A phenylalanine on an exposed strand marks the centre of this site on the lipoate--protein ligase of Methanocella. An 87-residue minibinder is modelled with a short strand paired to the target's and its third helix lying over the aromatic ring.

Target sequence: MMETKVPGGKLVRMALDEEGRVRISGDFFIYPEEGLGAIEEALSSLGGRDAKATLSELVKNRGIELIGLDVDVLVRLYEGARDVEGRRA

Starting binder sequence: SEKEKLLKKILKELGITKKYLAKVMQMEEAKKEKEKKEIVKDIISIRELIKKALGFGPAYNGLETQSLEDLKKILNVLESKVKEAMQ

This is the structural model for those sequences.
């Protein structure tokens, strides 16, 4: 599990389960609500694609609004979570 | 701020202690917390309207831990979505 504090002292967490599925939790705002699941799915099925490019395109194409969290934070968490998972595997 | 710098200078010239300045800063912090709570109430209310009108809305957690700046951004996003829905 990887977590970070964004400006303002908020916590955002990212974890990978045993199947490599991504879970995101913490104190943030996302609109529309299904955007969180879309981001989780995109990262779960990334398949070697660039995380920043994939998430940036997803957020733009679906009109996802993020406050208290952004693509850069998500990428940093994802890359950290993958590093921990790689060491365990 | 320029106003804060001027206040500190005046207080220093009058021999006023750090205790009074700390009290003034605490009062300003309390005002910010009160404003945050009012904005949180507005966000919750608008979310209900959006969900009723569109059948979906935002997801959020920890609104009271958000900064005043971020809460204002959230409110602005939600108001924009309401205007968009009204066309």
């Amino acid at each position: 599990m990887m977590e970070t504090k964004v400006p303002g002292g908020k916590l955002v967490r990212m974890a990978l389960d045993e199947e490599g599925r991504v879970r995101i939790s913490g104190d943030f705002f996302i609109y529309p609500e299904e955007g969180l699941g879309a981001i989780e799915e995109a990262l779960s099925s990334l398949g070697g694609r660039d995380a920043k490019a994939t998430l940036s395109e997803l957020v733009k194409n679906r009109g996802i609004e993020l406050i208290g969290l952004d693509v850069d934070v998500l990428v940093r968490l994802y890359e950290g979570a993958r590093d921990v998972e790689g060491r365990r595997a | 701020s320029e106003k804060e710098k001027l206040l500190k200078k005046i207080l220093k010239e009058l021999g006023i202690t750090k205790k009074y300045l700390a009290k003034v800063m605490q009062m300003e912090e309390a005002k910010k917390e009160k404003e945050k709570k009012e904005i949180v109430k507005d966000i919750i209310s608008i979310r209900e309207l959006i969900k009723k009108a569109l059948g979906f809305g935002p997801a959020y957690n920890g609104l009271e831990t958000q900064s005043l700046e971020d809460l204002k951004k959230i409110l602005n996003v939600l108001e924009s979505k309401v205007k968009e829905a009204m066309q």

All structures and binding changes here are computed predictions, not measurements.

The central residue is target F29, which binder P58, Y60, I74, V77 and L78 surround. Binder G57, A59 and N61 form backbone hydrogen bonds with target E33, I30 and F28, respectively, and the third helix also reaches target Y31 and I67. Each mutant is made from and compared with the working design, the best sequence so far, which is initially the starting binder.

The pair A59→S and N61→D rates as a predicted loss for binding. In the binder strand, A59 rests against target E33, while N61 hydrogen-bonds to target D27 and the G26 backbone. The mutant cannot be placed reliably on the target. An aspartate beside D27 may be repelled, but its effect cannot be separated from that of the serine.

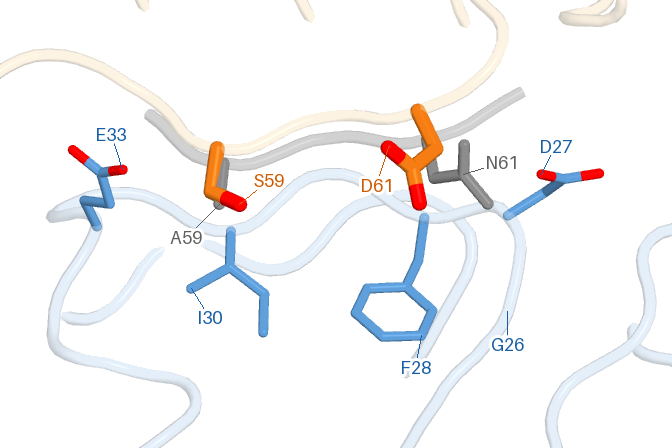
A59→S and N61→D near target D27, I30 and E33, with old side chains in gray, new ones in orange and target residues in blue. Only one of the repeated predictions is pictured each time, with dashes for its possible hydrogen bonds; some don't hold up in repeat predictions, and the text doesn't count them.

If the binder is given P58→M, it is expected to bind less well. The proline lies in the loop just before the binder strand, against target F29 and Y31, and the methionine mutant has no dependable bound structure. A compact ring that also restrains the backbone may suit these aromatic residues better than a flexible chain.

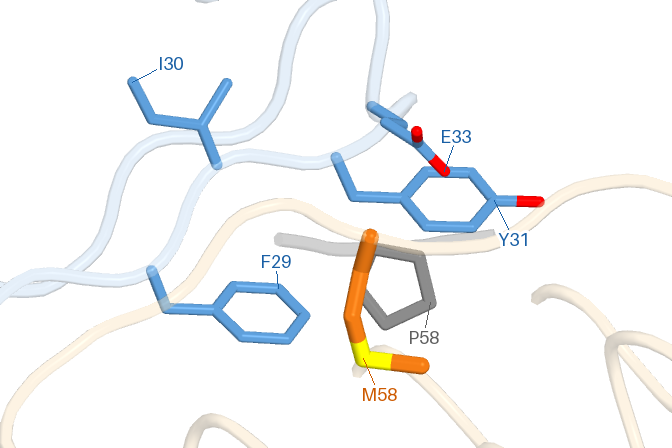
P58→M beside target F29 and Y31.

Versus the working design, the Q66→M mutant is predicted to be a much stronger binder. The loop glutamine hydrogen-bonds to target K10 and lies against it. Methionine gives up the hydrogen bond, keeps the packing and reaches target F28. A flexible nonpolar side chain plausibly fits the surface formed by that phenylalanine and the lysine's hydrocarbon stem. M66 is carried forward.

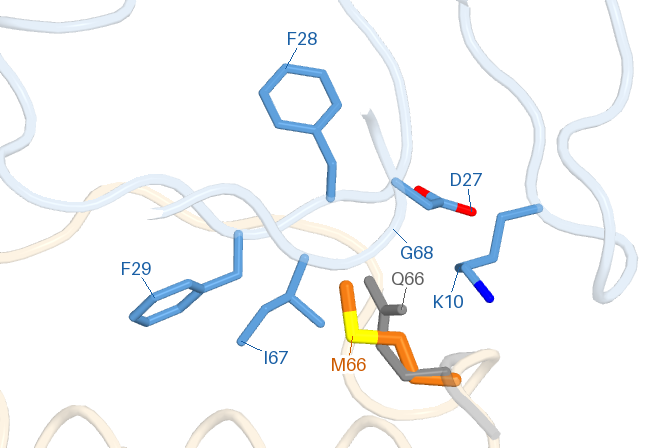
Q66→M among target K10, F28, F29 and I67.

With the updated working design as the baseline, Y60→L sharply lowers predicted affinity. Y60 extends from the binder strand onto target F29, and with leucine there the binder's placement becomes uncertain. Leucine is hydrophobic but shorter and branched, which suggests that this contact benefits from a broad, flat ring.

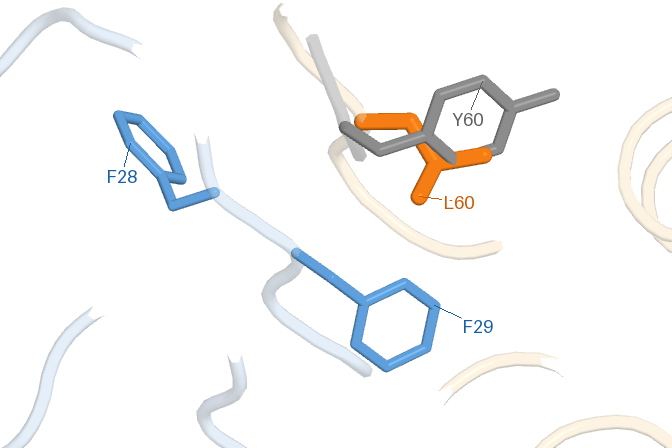
Y60→L next to target F28 and F29.

With M66→Y and K81→R applied, modelled binding is greatly reduced. M66 contacts target K10 and F28, and K81, in the third helix, lies against target Y31. No trustworthy complex emerges for the mutant. Arginine preserves the charge, so the rigid tyrosine is perhaps the likelier cause, although neither mutation is tested alone.

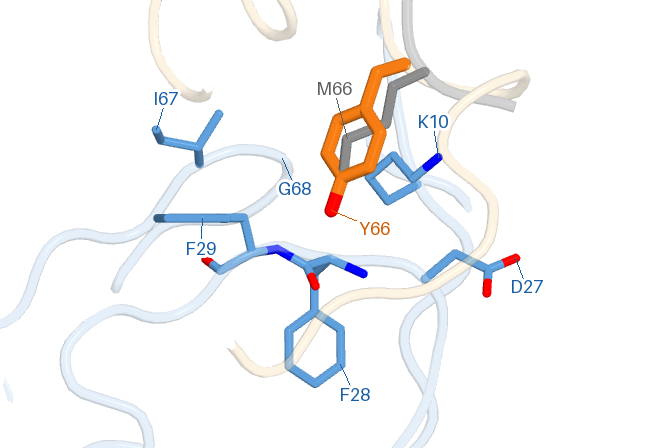
M66→Y with target K10, F28 and I67.

G62→P counts as a heavy loss for predicted binding. This loop glycine follows the binder strand and only grazes target D27, so its contact does not explain why the mutant lacks a well-defined binding mode. Proline restricts backbone angles and removes an amide hydrogen, either of which could distort the turn out of the strand.

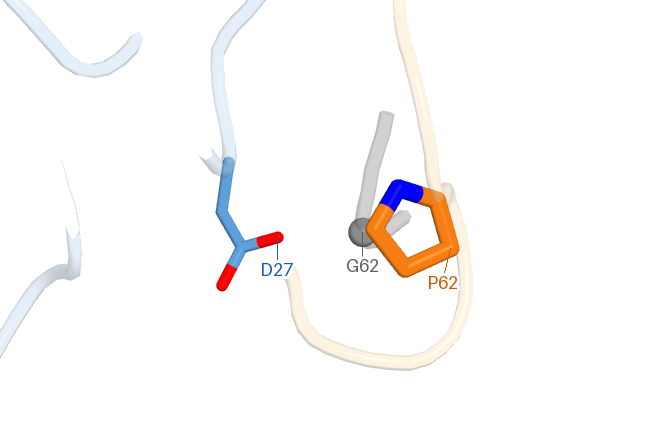
G62→P beside target D27.

Given I50→T, the binder is expected to bind far more weakly. I50, in the second helix, makes only marginal contact with target Y31, and the mutant's position on the target is unresolved. So slight a contact hardly accounts for the result. The smaller, more polar threonine may instead loosen the binder's own packing.

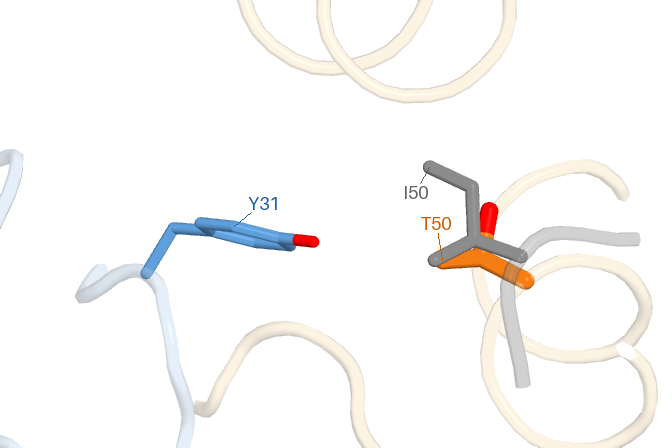
I50→T near target Y31.

Against the working design, the mutant with P58→L and Y60→I is computed to be much the weaker binder. Both original residues touch target F29, and P58 also meets target Y31. The mutant settles into no reliable arrangement. As with the earlier mutations at these positions, hydrophobicity alone seems unable to replace the shapes of proline and tyrosine.

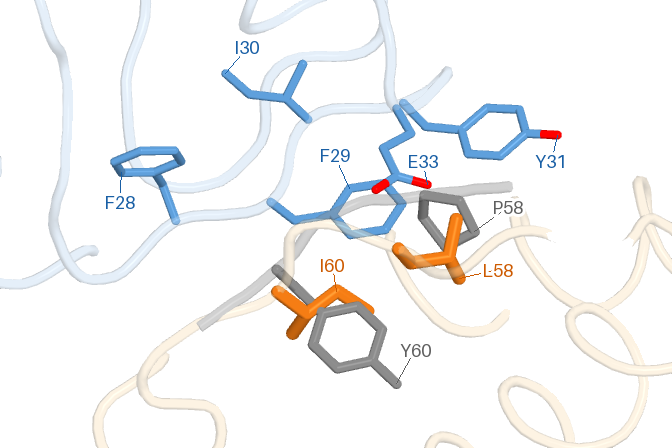
P58→L and Y60→I alongside target F28, F29 and Y31.

Together, A59→G and L78→S take predicted affinity far below baseline. A59 pairs with the backbone of target I30, and L78 covers target F29 from the third helix. The new contacts cannot be assigned with confidence. Glycine could make the strand too flexible, and serine could strip nonpolar cover from F29, but their shares of the loss are unknown.

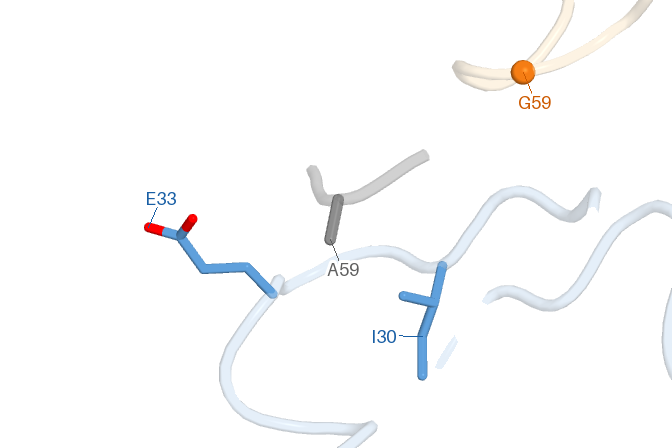
A59→G near target I30 and E33, with the mutant laid onto the working design's pose.

With A59→M and K81→W in place, computed binding is severely reduced. The original side chains rest on target E33 and Y31, respectively, and the mutant yields no credible bound geometry. Both replacements add bulk, so crowding is possible, but the pair does not show which position is responsible.

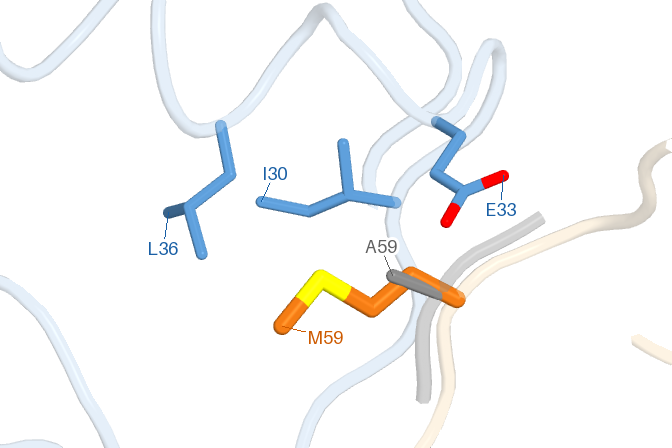
A59→M facing target I30, E33 and L36.

The combination of M66→Y and D70→Y ranks as a large predicted loss. In the working design, M66 lies against target K10 and F28, and D70, in the third helix, against target I67. Where the tyrosines would sit is unclear. Both mutants containing Y66 fare badly, consistent with a poor fit for that ring, though each carries a second mutation.

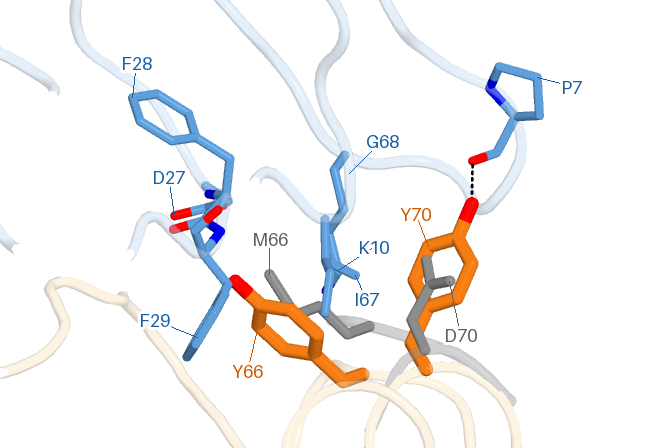
M66→Y and D70→Y near target K10, F28, I67 and G68.

If the binder receives D70→R, it is predicted to bind worse. Arginine keeps the contact with target I67, and binder K81 gains a salt bridge to target E65, without a net benefit. The charge reversal may be unfavorable near target K10, which forms a salt bridge with D70 in the starting complex.

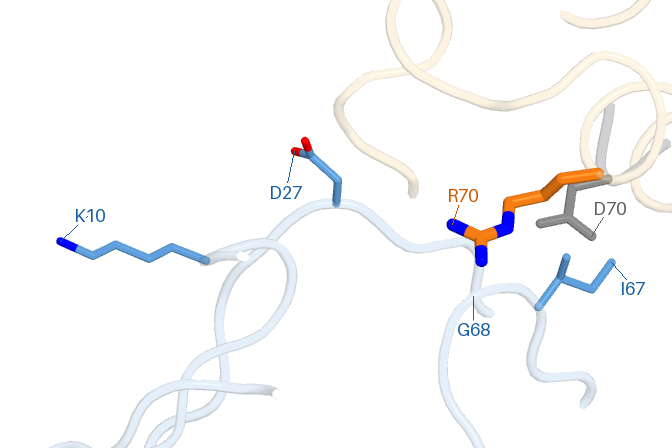
D70→R beside target K10 and I67.

Compared with the working design, the mutant with A59→R and D70→S is modelled as an about equally good binder. R59 retains the backbone bond to target I30, adds a hydrogen bond to the target G26 backbone and lies along target F28, I30 and E33. S70 almost loses touch with target I67. A gain may offset a loss, or both mutations may matter little. Neither is kept.

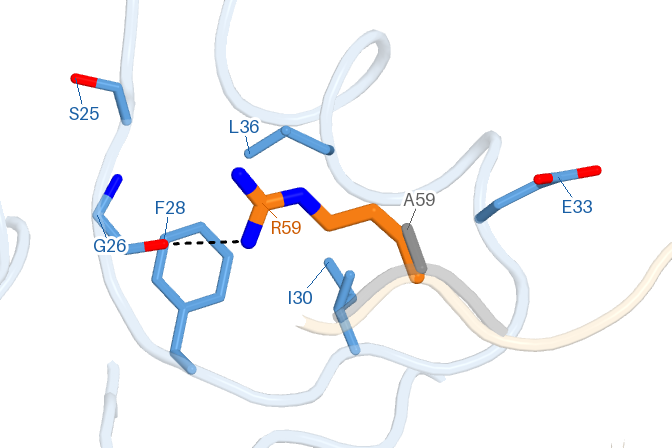
A59→R among target G26, F28, I30 and E33.

Relative to the same baseline, N61→F lowers predicted affinity. Phenylalanine preserves the strand's backbone bond to target F28 and packs against that residue, but forfeits the hydrogen bonds to target G26 and D27. This end of the strand appears to prefer a side chain that donates hydrogen bonds, an ability the earlier aspartate also lacks.

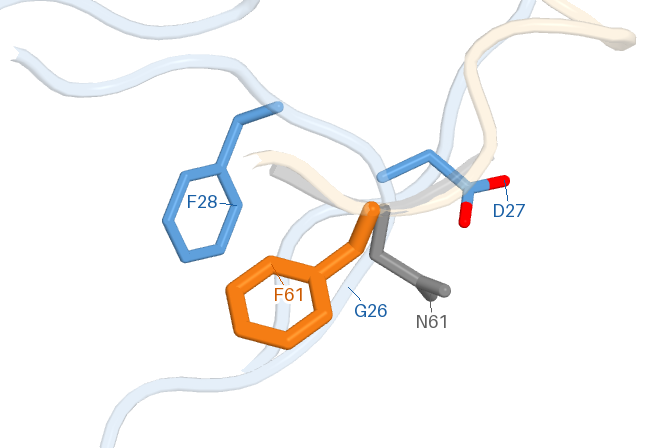
N61→F with target G26, D27 and F28.

With F56→K and L78→Y applied, modelled binding is greatly enhanced. In the loop before the binder strand, F56 rests on target P32, whereas K56 only brushes target Y31 and P32. Y78 takes over the leucine's contact with target F29, and neighboring binder V77 now reaches target Y31. Aromatic packing may seat the helix better, and lysine may suit a largely exposed position, but neither can be credited alone. Both mutations enter the working design.

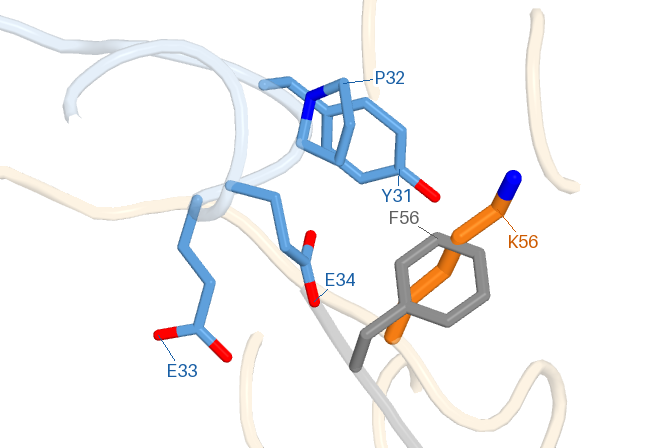
F56→K near target Y31 and P32.

A59→V rates as neutral for predicted binding. Valine maintains the backbone bond to target I30 and the contact with E33, and also reaches target L36. The position seems to contribute mainly through its backbone, with little return from extra side-chain contact. The working design keeps alanine.

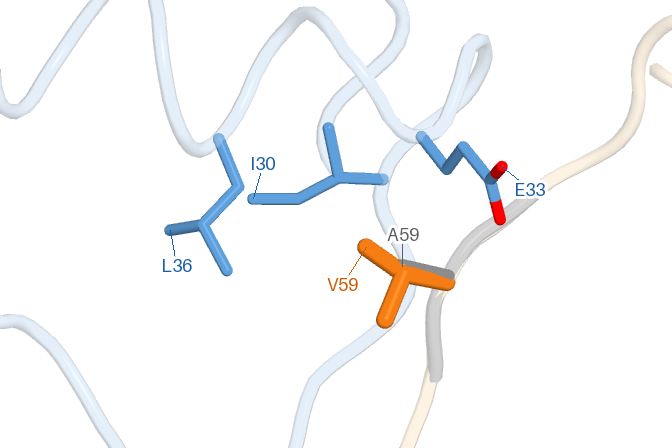
A59→V facing target I30, E33 and L36.

A binder given P58→W is expected to bind much worse. Tryptophan still meets target F29 and Y31 and adds I30, but binder K73 loses its contact with target I67. The large ring may shift the binder on the site, and, like methionine and leucine, it removes proline's backbone restraint.

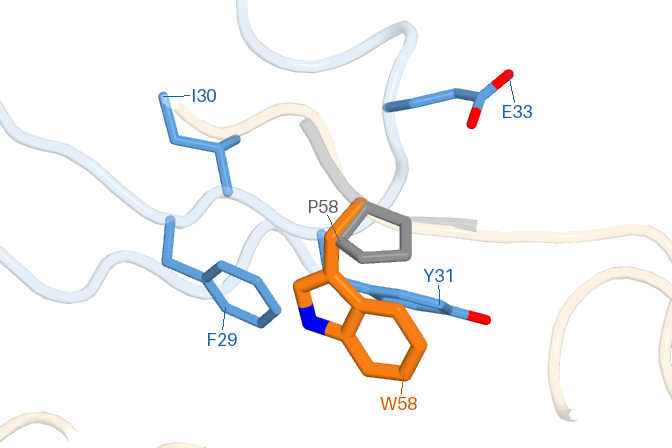
P58→W against target F29, I30 and Y31.

Versus the working design, the G62→N mutant is predicted to bind about equally well. Asparagine, like glycine, scarcely meets target D27, although the backbone bond between binder N61 and target F28 is lost. The loop apparently has room for a side chain, which points to backbone constraint as the problem with proline. G62 is retained.

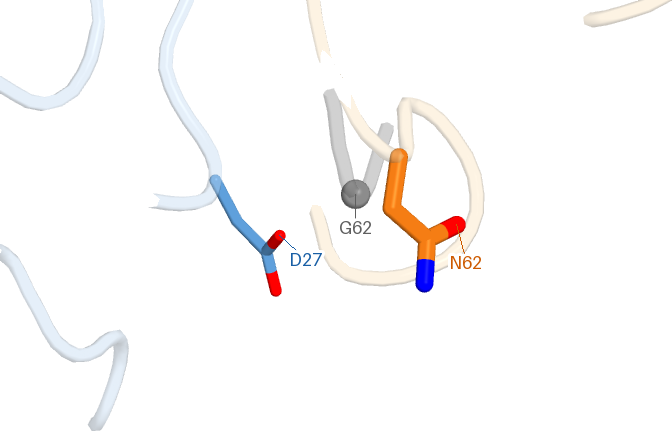
G62→N beside target D27.

K73→Q leaves computed affinity near baseline. Both side chains extend from the third helix to lie against target I67. The contact probably depends on the methylene groups they share more than on the positive charge. The mutation is not adopted.

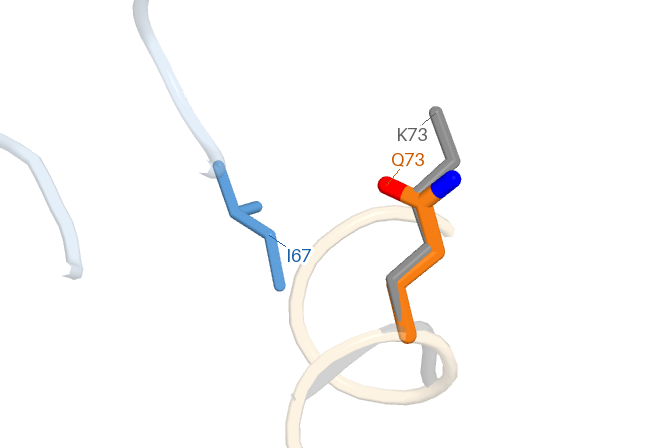
K73→Q next to target I67.

The best design overall carries Q66→M, F56→K and L78→Y. It is predicted to bind far better than the starting binder, and its interface is modelled with confidence.

Final binder sequence: SEKEKLLKKILKELGITKKYLAKVMQMEEAKKEKEKKEIVKDIISIRELIKKALGKGPAYNGLETMSLEDLKKILNVYESKVKEAMQ

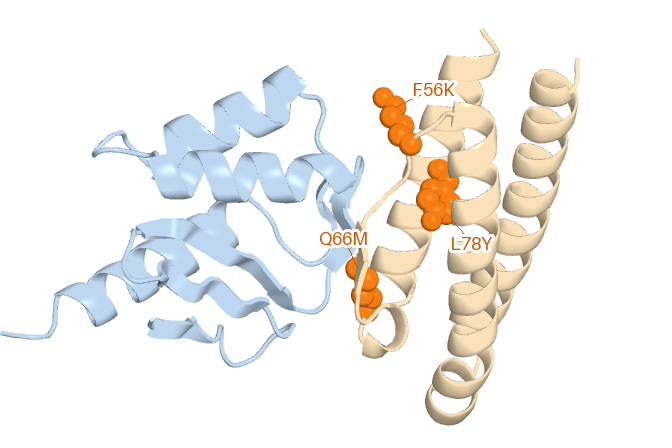
The whole final complex, with the target in pale blue, the binder in pale orange and side chains that differ from the start as orange spheres.

The predictions favor a binder that pairs with the target's exposed strand and encloses target F29. Binder G57, A59 and N61 supply the backbone hydrogen bonds. Position 59 accepts alanine or valine, and arginine at least alongside S70, while position 61 does best with asparagine, which also bonds to target G26 and D27. Around F29, the preferred binder residues are proline at 58, tyrosine at 60 and a helical face of I74, V77 and Y78, the last supported only in combination with K56.

At the flanks, the predictions favor a flexible nonpolar methionine at binder position 66, which lies against target I67 in the final complex. In that model, binder D70 and K81 form salt bridges with target K10 and E65, respectively, and binder T65 hydrogen-bonds to target D27. Lysine and glutamine serve about equally at 73. The binder changes to avoid are replacing P58, exchanging Y60 for an aliphatic residue, and placing phenylalanine at 61, proline at 62, threonine at 50 or arginine at 70. Tyrosine at 66 and serine at 78 are also suspect, though only on the evidence of double mutants.